Scientist: What is the target?

Colleague: Hydrogenase maturation factor HypA from Candidatus Woesearchaeota, or possibly one domain of it. The site combines an exposed strand edge, the loops around it and a stretch of helix near the N-terminus. Every structure and binding outcome here is a computational prediction, with no experimental measurement behind it.

Scientist: The target sequence is: MHETAIANIVLNDLRKHKNVKAASIEVGELAEVTAAELEEALNALSKIKFEVSEKKAKVRCKCGYEGRPEILERGHHFSVFVCKECGEVPEIVEGNGIRIKDIEIKDYMRKVDVKNE

The starting minibinder, 72 residues long, is: VDRIEFEIRPLEARDDLTGSLFYQLTLRPEGFPGVSVGVLLDASGSPAENRRIFRRAFRYALRRFRRLLAAA

Computed backbone of the complex, before any changes:
């Protein structure tokens, strides 16, 4: 399932850190999956505490429009979008991907990091 | 409309975490200006899945073109 593949990419990135307890994930409105789809897949694969949120997309079009795009389809491994005003394909400013915003690690790891400074 | 050509052009935006890329799909019905949609192509997709995504995006672009004709 595509949500499982995306969730595994997130988990592989988190494995770069030892003892991850919690993570905050931001899912753009134009990303491959919805926040709900990703959260469900992550929870099925891991005991890490996830906070998964949506980020509204923002586009900028040559016609002068700036704002949310018209999203014709979203989720299930793709998105389709246009400029809401003129119908052309705008430049994407925000909301184009999935980001790991914050990671919470066990206190042991935090103490070690301070000593290494 | 007898022929529809299409063109795929990459966009600058991407999902840096997954490697997925955004594209502009343009349909050029013979004798008409192009109609375009933006589409995300999932980096984890197979060639067969990618073809299905482009076909689905193509249908959205075609629906937009047909609506423009009906409004004329």
């Amino acid at each position: 399932m595509h949500e499982t593949a995306i969730a595994n990419i997130v988990l592989n990135d988190l494995r770069k850190h030892k003892n991850v307890k919690a993570a905050s994930i931001e899912v753009g409105e134009l990303a491959e999956v919805t926040a709900a789809e990703l959260e469900e897949a992550l929870n099925a694969l891991s005991k890490i505490k996830f906070e998964v949120s949506e980020k509204k997309a923002k586009v900028r079009c040559k016609c002068g429009y700036e704002g949310r795009p018209e999203i014709l389809e979203r989720g299930h491994h793709f998105s389709v979008f246009v400029c809401k005003e003129c119908g052309e394909v705008p430049e994407i400013v925000e909301g184009n991907g999935i980001r790991i915003k914050d990671i919470e690690i066990k206190d042991y790891m935090r103490k070690v990091d301070v000593k290494n400074e | 409309v007898d022929r529809i050509e299409f063109e795929i052009r990459p966009l600058e935006a991407r999902d840096d975490l997954t490697g997925s890329l955004f594209y502009q799909l343009t349909l050029r019905p013979e004798g008409f200006p192009g109609v375009s949609v933006g589409v995300l192509l999932d980096a984890s997709g197979s060639p067969a899945e990618n073809r299905r995504i482009f076909r689905r995006a193509f249908r959205y672009a075609l629906r937009r073109f047909r609506r423009l004709l009906a409004a004329a």

How do they meet?

Colleague: The binder's third strand pairs through G38 and L40 with the target's F81 and S79. A binder loop spanning positions 11 to 20 reaches the target's I9, E32 and I98, while the binder's helix lies over the target's E73, F78 and V80.

Scientist: Round 1 changes L to M at position 11, in that loop. What happens?

Colleague: It scores level with the starting design, which remains the current lead. Leucine touches the target's V89, and methionine also reaches F81 and I92. The wider hydrophobic contact brings no predicted gain.

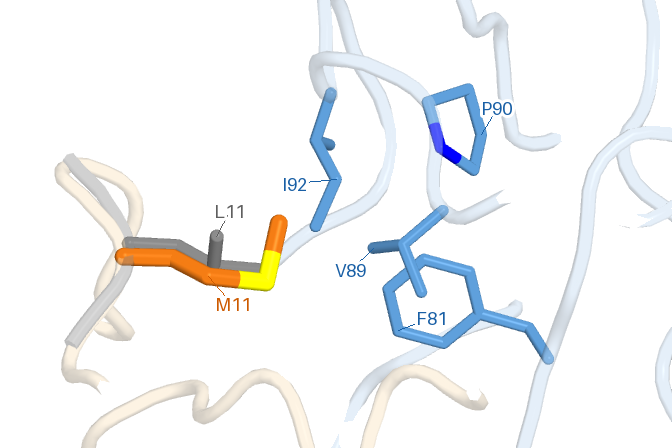
L to M at position 11 beside the target's F81, V89 and I92, with the old side chain gray, the new one orange and target residues blue. Here and below, any dashes link polar atoms that lie close in one sampled model; the text counts only contacts that most of the models share.

Scientist: Round 2 is R to M at position 14, along the same loop.

Colleague: Predicted binding is about the same, so the mutation is not kept. R14's backbone hydrogen bond to the target's N96 gives way to methionine resting on I92, and neighboring binder residues gain backbone bonds to the target's I98 and R99. The loop seems to exchange comparable contacts.

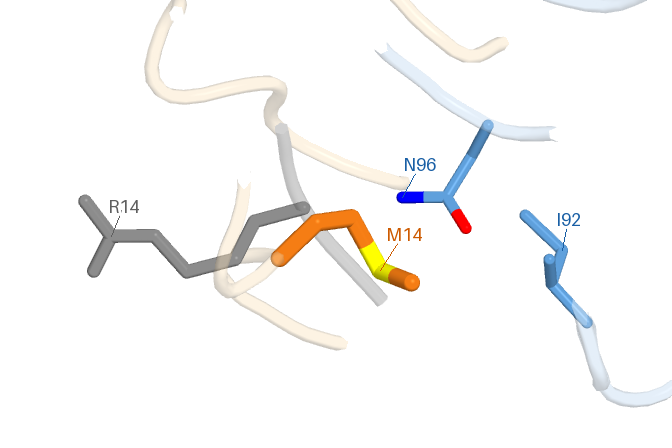
R to M at position 14, with the target's I92 and N96.

Scientist: And round 3, L to Y at position 40, on the third strand?

Colleague: That is a much poorer predicted binder. Leucine sits against the target's A31 and E32 while its backbone pairs with S79. With tyrosine, no reliable bound arrangement emerges. The larger, rigid ring may not fit where the strands meet.

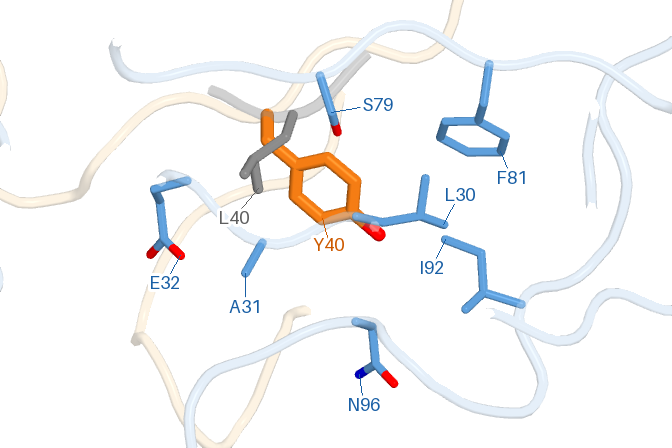
L to Y at position 40, laid onto the earlier design's pose, near the target's A31, E32 and S79.

Scientist: Round 4 combines three loop mutations: R to K at position 14, L to M at 17 and T to S at 18.

Colleague: The variant scores about even with the current lead and is set aside. K14 keeps the backbone bond to the target's N96. M17 stays on the target's I9 and D13, trading I98 for V10 and I100. S18 still hydrogen-bonds to the target's E32 but lacks threonine's contact with I6 and I9. Together, these conservative swaps appear tolerated.

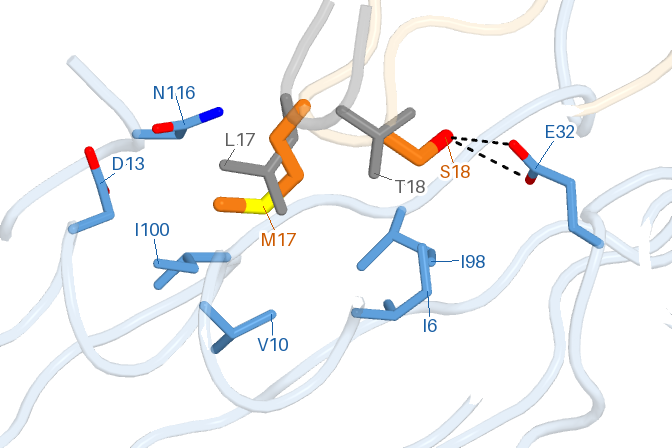
L to M at position 17 and T to S at 18, among the target's I6, V10, D13, E32, I98 and I100.

Scientist: Round 5 alters the strands: F to L at position 22, V to I at 37 and L to W at 40.

Colleague: Expect a far weaker binder. On the target, L22 keeps I92 but loses L30, F81 and N96, while I37 keeps V80 and loses V82. W40 meets the target's N96, and the pairing with S79 disappears. Tryptophan is a plausible culprit given the tyrosine result, but it is not isolated here.

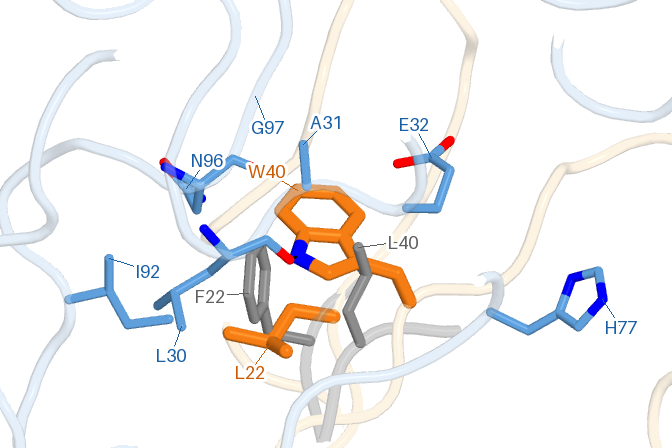
L to W at position 40 and F to L at 22, with the target's L30, A31, E32, I92 and N96.

Scientist: What about L to D at position 17, in round 6?

Colleague: It scores far below the current lead. Leucine nestles against the target's I9, D13 and I98, whereas aspartate only grazes I98 and R99. A short, charged group probably suits this largely hydrophobic patch badly, especially beside the target's acidic D13.

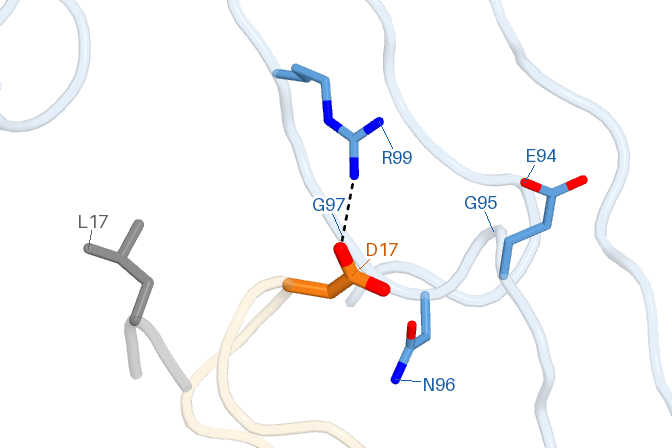
L to D at position 17, with the old binder laid onto the new pose, near the target's N96, G97 and R99.

Scientist: Round 7 tries L to N at position 11.

Colleague: This is a much poorer predicted binder, and its placement on the target is uncertain. Asparagine is close to leucine in size but polar, so it likely cannot replace the nonpolar contact with the target's V89.

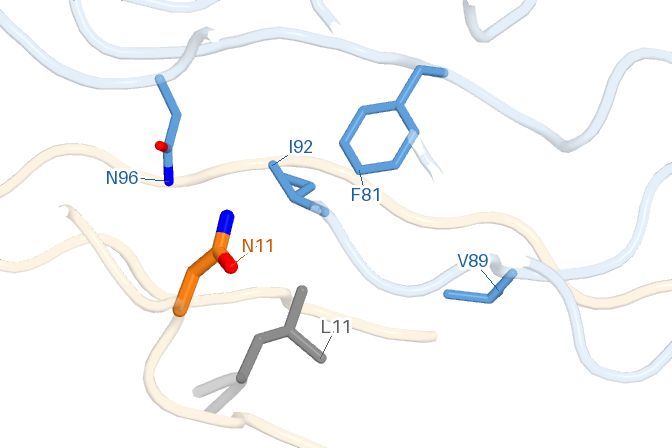
L to N at position 11, near the target's F81, V89 and I92.

Scientist: And L to W at position 11, for round 8?

Colleague: It too is expected to bind far more weakly. Tryptophan loses the target's V89 and finds no lasting partner. With methionine tolerated and asparagine not, the position seems to need a nonpolar side chain of moderate size.

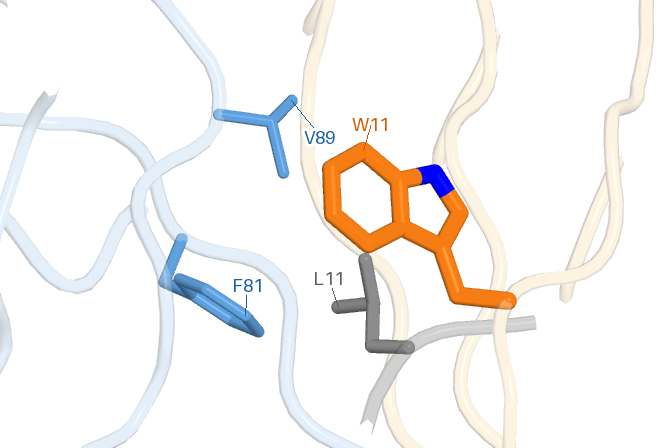
L to W at position 11, with the target's F81 and V89.

Scientist: Round 9 moves to the binder's helix, with R to M at position 56.

Colleague: Predicted binding hardly changes, and arginine stays. R56 forms a salt bridge with the target's E73 and lies against F78, while methionine keeps only F78. That suggests the salt bridge is dispensable when a long side chain still covers the ring.

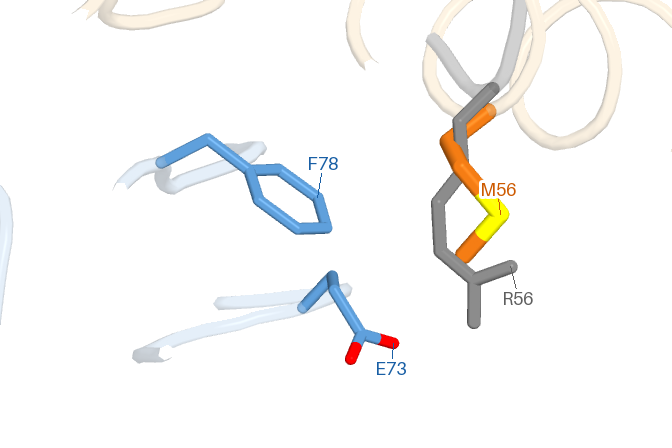
R to M at position 56, beside the target's E73 and F78.

Scientist: Round 10 has D to Q at position 15, Q to H at 24 and S to L at 44.

Colleague: The combination scores well below the current lead, a large drop, with no dependable docked structure. In the lead, D15 hydrogen-bonds to the backbone of the target's I98, Q24 touches V89, and S44 just brushes H2 and A5. Removing D15's charge near the target's E32 might look helpful, but its effect cannot be separated from the others.

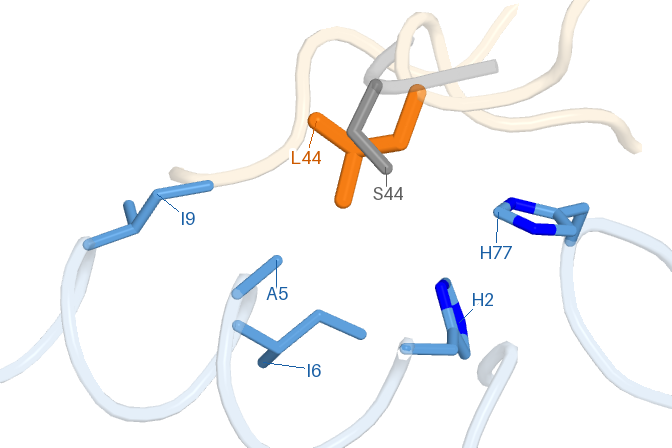
S to L at position 44, near the target's H2, A5 and H77.

Scientist: Round 11 is R to A at position 14, F to Y at 22 and R to A at 56.

Colleague: That is a poorer predicted binder. A14 preserves the backbone bond to the target's N96. Y22 gains a hydrogen bond to the backbone of the target's P90 but leaves L30 and N96. A56 loses both E73 and F78 on the target. Uncovering F78 could matter, since methionine kept that contact, though no single mutation can be blamed.

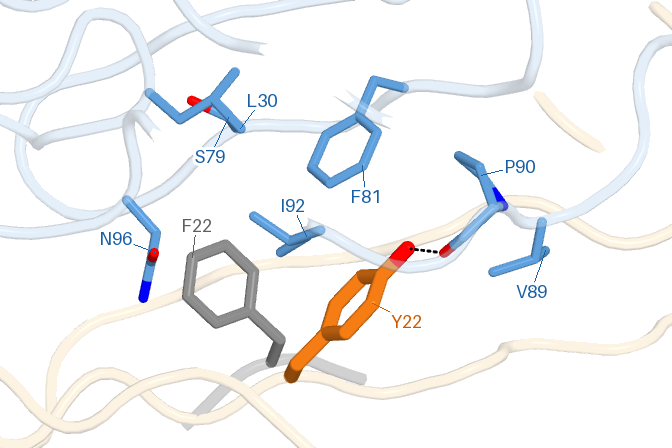
F to Y at position 22, with the target's L30, F81, P90, I92 and N96.

Scientist: How does round 12 fare, with S to A at position 44, E to Y at 49 and Y to K at 60?

Colleague: It is expected to be a much weaker binder, despite new contacts. Y49 reaches the target's H2 and H77, and K60 forms a salt bridge with E73, while A44 has no stable partner. Lysine gives up the tyrosine ring's packing on the target's L72 and V80, which may contribute, but the cause is unresolved.

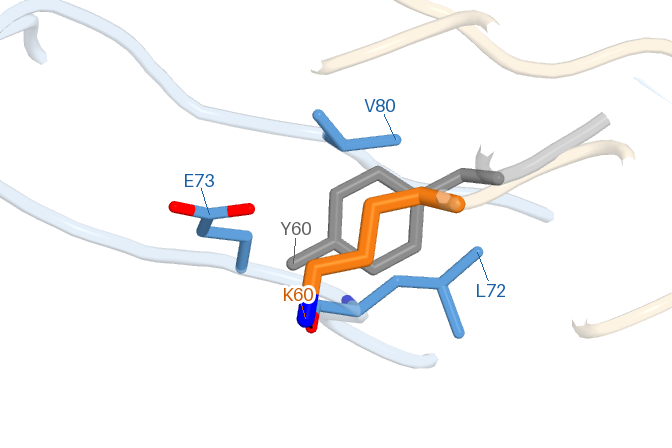
Y to K at position 60, beside the target's L72, E73 and V80.

Scientist: Round 13 brings D to T at position 15, L to E at 17 and G to K at 38.

Colleague: It scores far below the current lead, and no trustworthy complex is predicted. Glutamate puts an acid where aspartate already fared badly. Lysine adds a long side chain where glycine pairs with the target's F81. Either could be disruptive, and threonine's part is unknown.

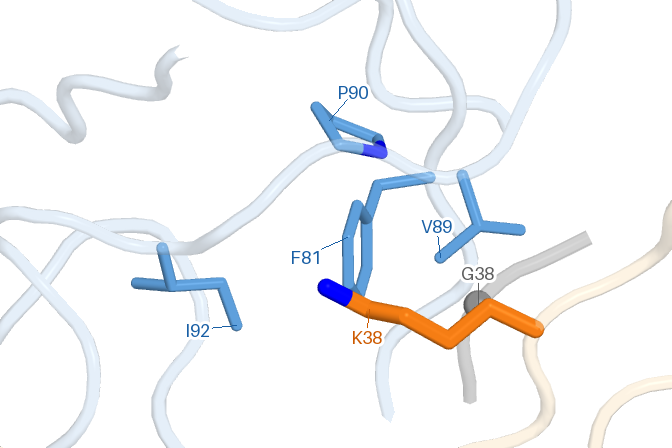
G to K at position 38, laid onto the earlier design's pose, with the target's F81, V89 and I92.

Scientist: Round 14 is S to V at position 36, on the third strand.

Colleague: A much poorer predicted binder results. Serine only skims the target's V82, G87 and V89, whereas valine presses on E88 and V89, and the binder's loop contacts shift around R14. These changes do not clearly explain so large a loss.

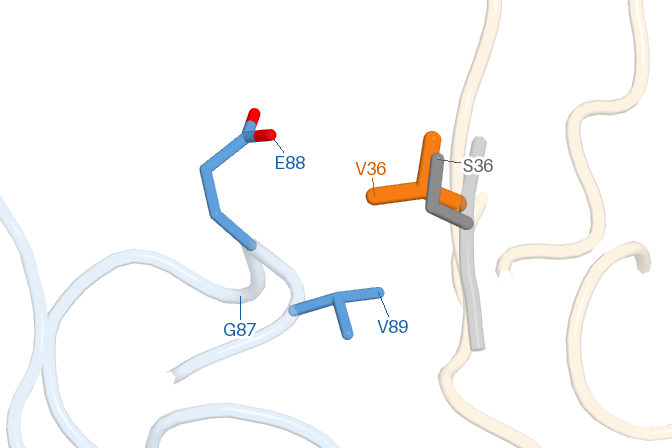
S to V at position 36, near the target's G87, E88 and V89.

Scientist: Round 15 changes S to Q at position 20, in the loop.

Colleague: This is a better predicted binder and becomes the current lead. Serine reaches only the target's E32. Glutamine keeps that hydrogen bond and adds bonds to N96 and the backbones of L30 and G97. Its longer reach, with an amide that both donates and accepts hydrogen bonds, apparently lets it bridge two target loops. The binder's R14 also gains a bond to the backbone of the target's V93.

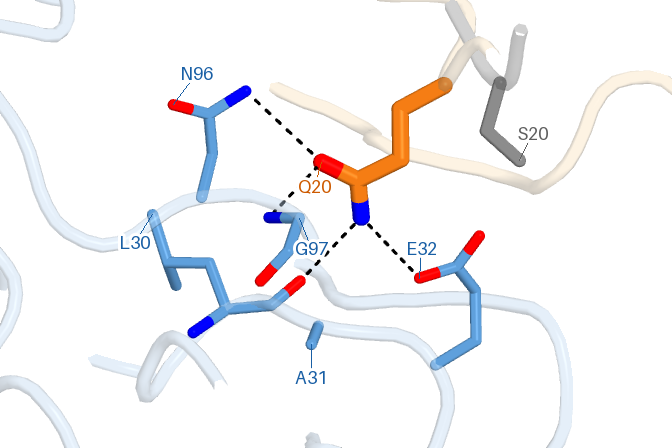
S to Q at position 20, among the target's L30, E32, N96 and G97.

Scientist: With Q20 carried forward, round 16 is G to A at position 38.

Colleague: It scores far below the new lead. Alanine keeps the backbone pairing with the target's F81 and adds packing on F81 and V89, but the binder's R14 loses its bonds to the target's V93 and N96. Even a methyl group may be enough to nudge the binder out of position.

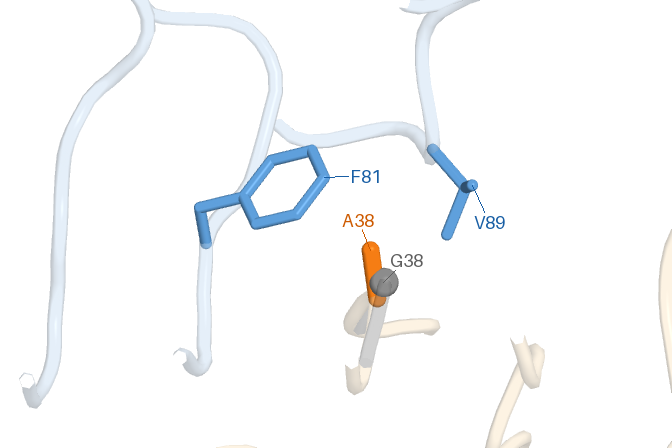
G to A at position 38, against the target's F81 and V89.

Scientist: And L to T at position 40, in round 17?

Colleague: The expectation is a much weaker binder. In the current lead, leucine lies among the target's L30, F81 and I92. Threonine preserves the S79 pairing and adds a hydrogen bond there, but of that cluster it touches only F81. Taken with the aromatic variants, this suggests that both leucine's size and its nonpolar character matter.

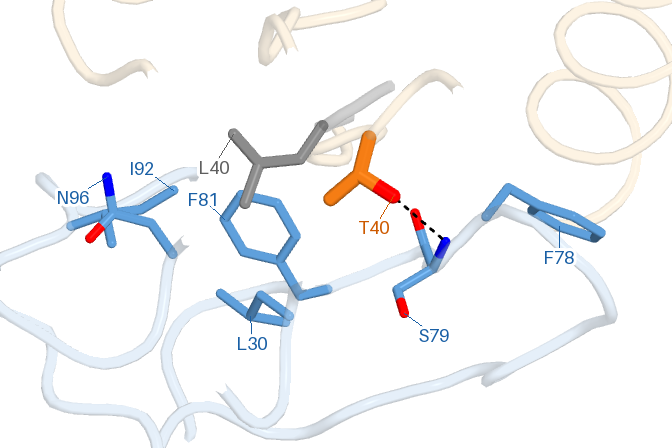
L to T at position 40, with the target's L30, S79, F81 and I92.

Scientist: Round 18 combines D to E at position 16, G to T at 38 and Y to F at 60.

Colleague: That is a far poorer predicted binder, with no well-defined binding mode. In the lead, D16 bonds to the backbone of the target's I98, and Y60 bonds to E73 through a hydroxyl that phenylalanine lacks. Threonine at 38 is a likely suspect, since alanine alone was so costly.

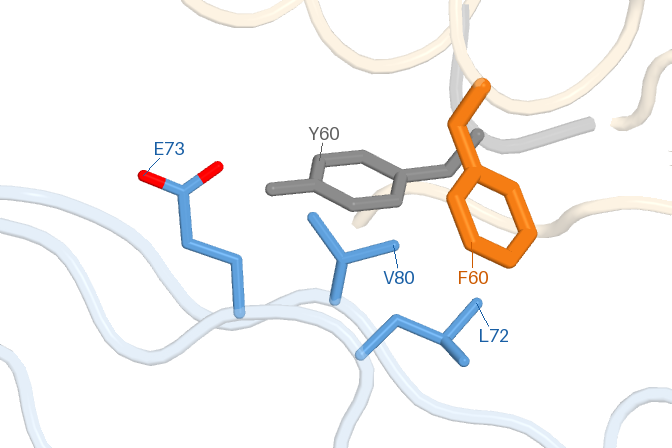
Y to F at position 60, laid onto the earlier design's pose, beside the target's L72, E73 and V80.

Scientist: Round 19 has F to L at position 22, D to P at 42 and Y to H at 60.

Colleague: It scores above the current lead and replaces it. L22 keeps the target's F81 and I92 while letting go of V89. P42 removes a negative charge near the target's E32 and packs against H2, E32 and H77, although the backbone bond to H77 goes. H60 retains the hydrogen bond to the target's E73 and touches V80 as well as L72. Relieving charge repulsion may help, but the gain belongs to the three together. L22 also appeared in round 5, so that loss does not rule it out.

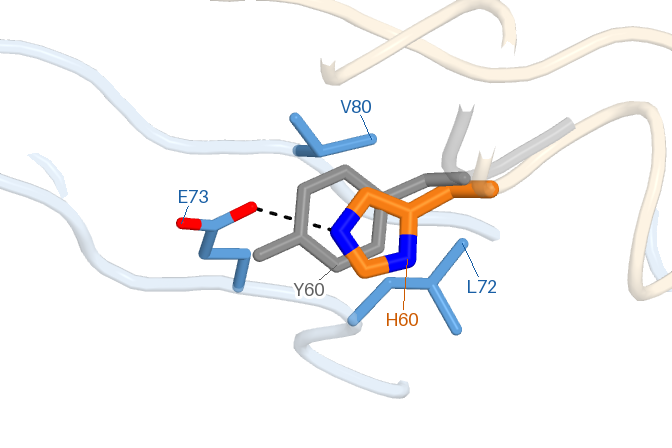
Y to H at position 60, with the target's L72, E73 and V80.

Scientist: Which design is best overall?

Colleague: The one from round 19, carrying Q20, L22, P42 and H60. It is a far better predicted binder than the start, with a confidently modelled interface. Its Q20 no longer bonds to the target's E32 and N96, but still links the backbones of L30 and G97.

Its sequence is: VDRIEFEIRPLEARDDLTGQLLYQLTLRPEGFPGVSVGVLLPASGSPAENRRIFRRAFRHALRRFRRLLAAA

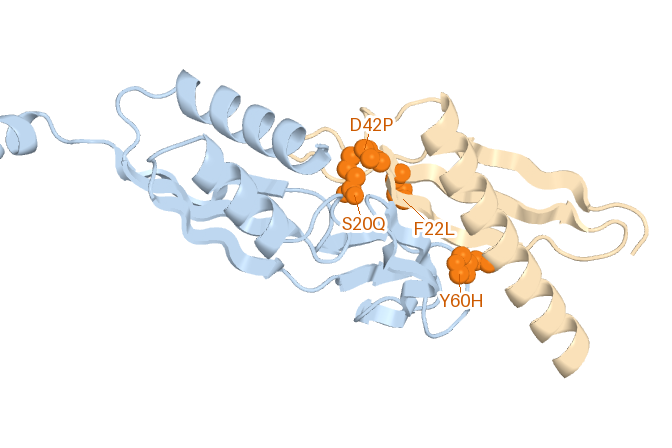
The whole final complex, with the target pale blue, the binder pale orange and side chains that differ from the start as orange spheres.

Scientist: So what does this target want from a binder?

Colleague: The predictions favor close strand pairing with the target's S79 and F81, using glycine at binder position 38 and leucine at 40. Around that, they favor medium-sized nonpolar side chains: leucine or methionine at 11, and the same kind at 17, facing the target's I9 and V10. Glutamine at 20 ties two target loops together.

Along the binder's helix, they favor a long side chain at 56 over the target's F78, and seemingly a ring at 60 that can hydrogen-bond to E73. Leucine at 22, proline at 42 and histidine at 60 are supported only as a set.

They argue against any side chain at 38, aromatic rings or threonine at 40, acids at 17, asparagine or tryptophan at 11, and valine at 36. Extra contacts alone are a poor guide, since several variants gain them and still have much weaker predicted binding.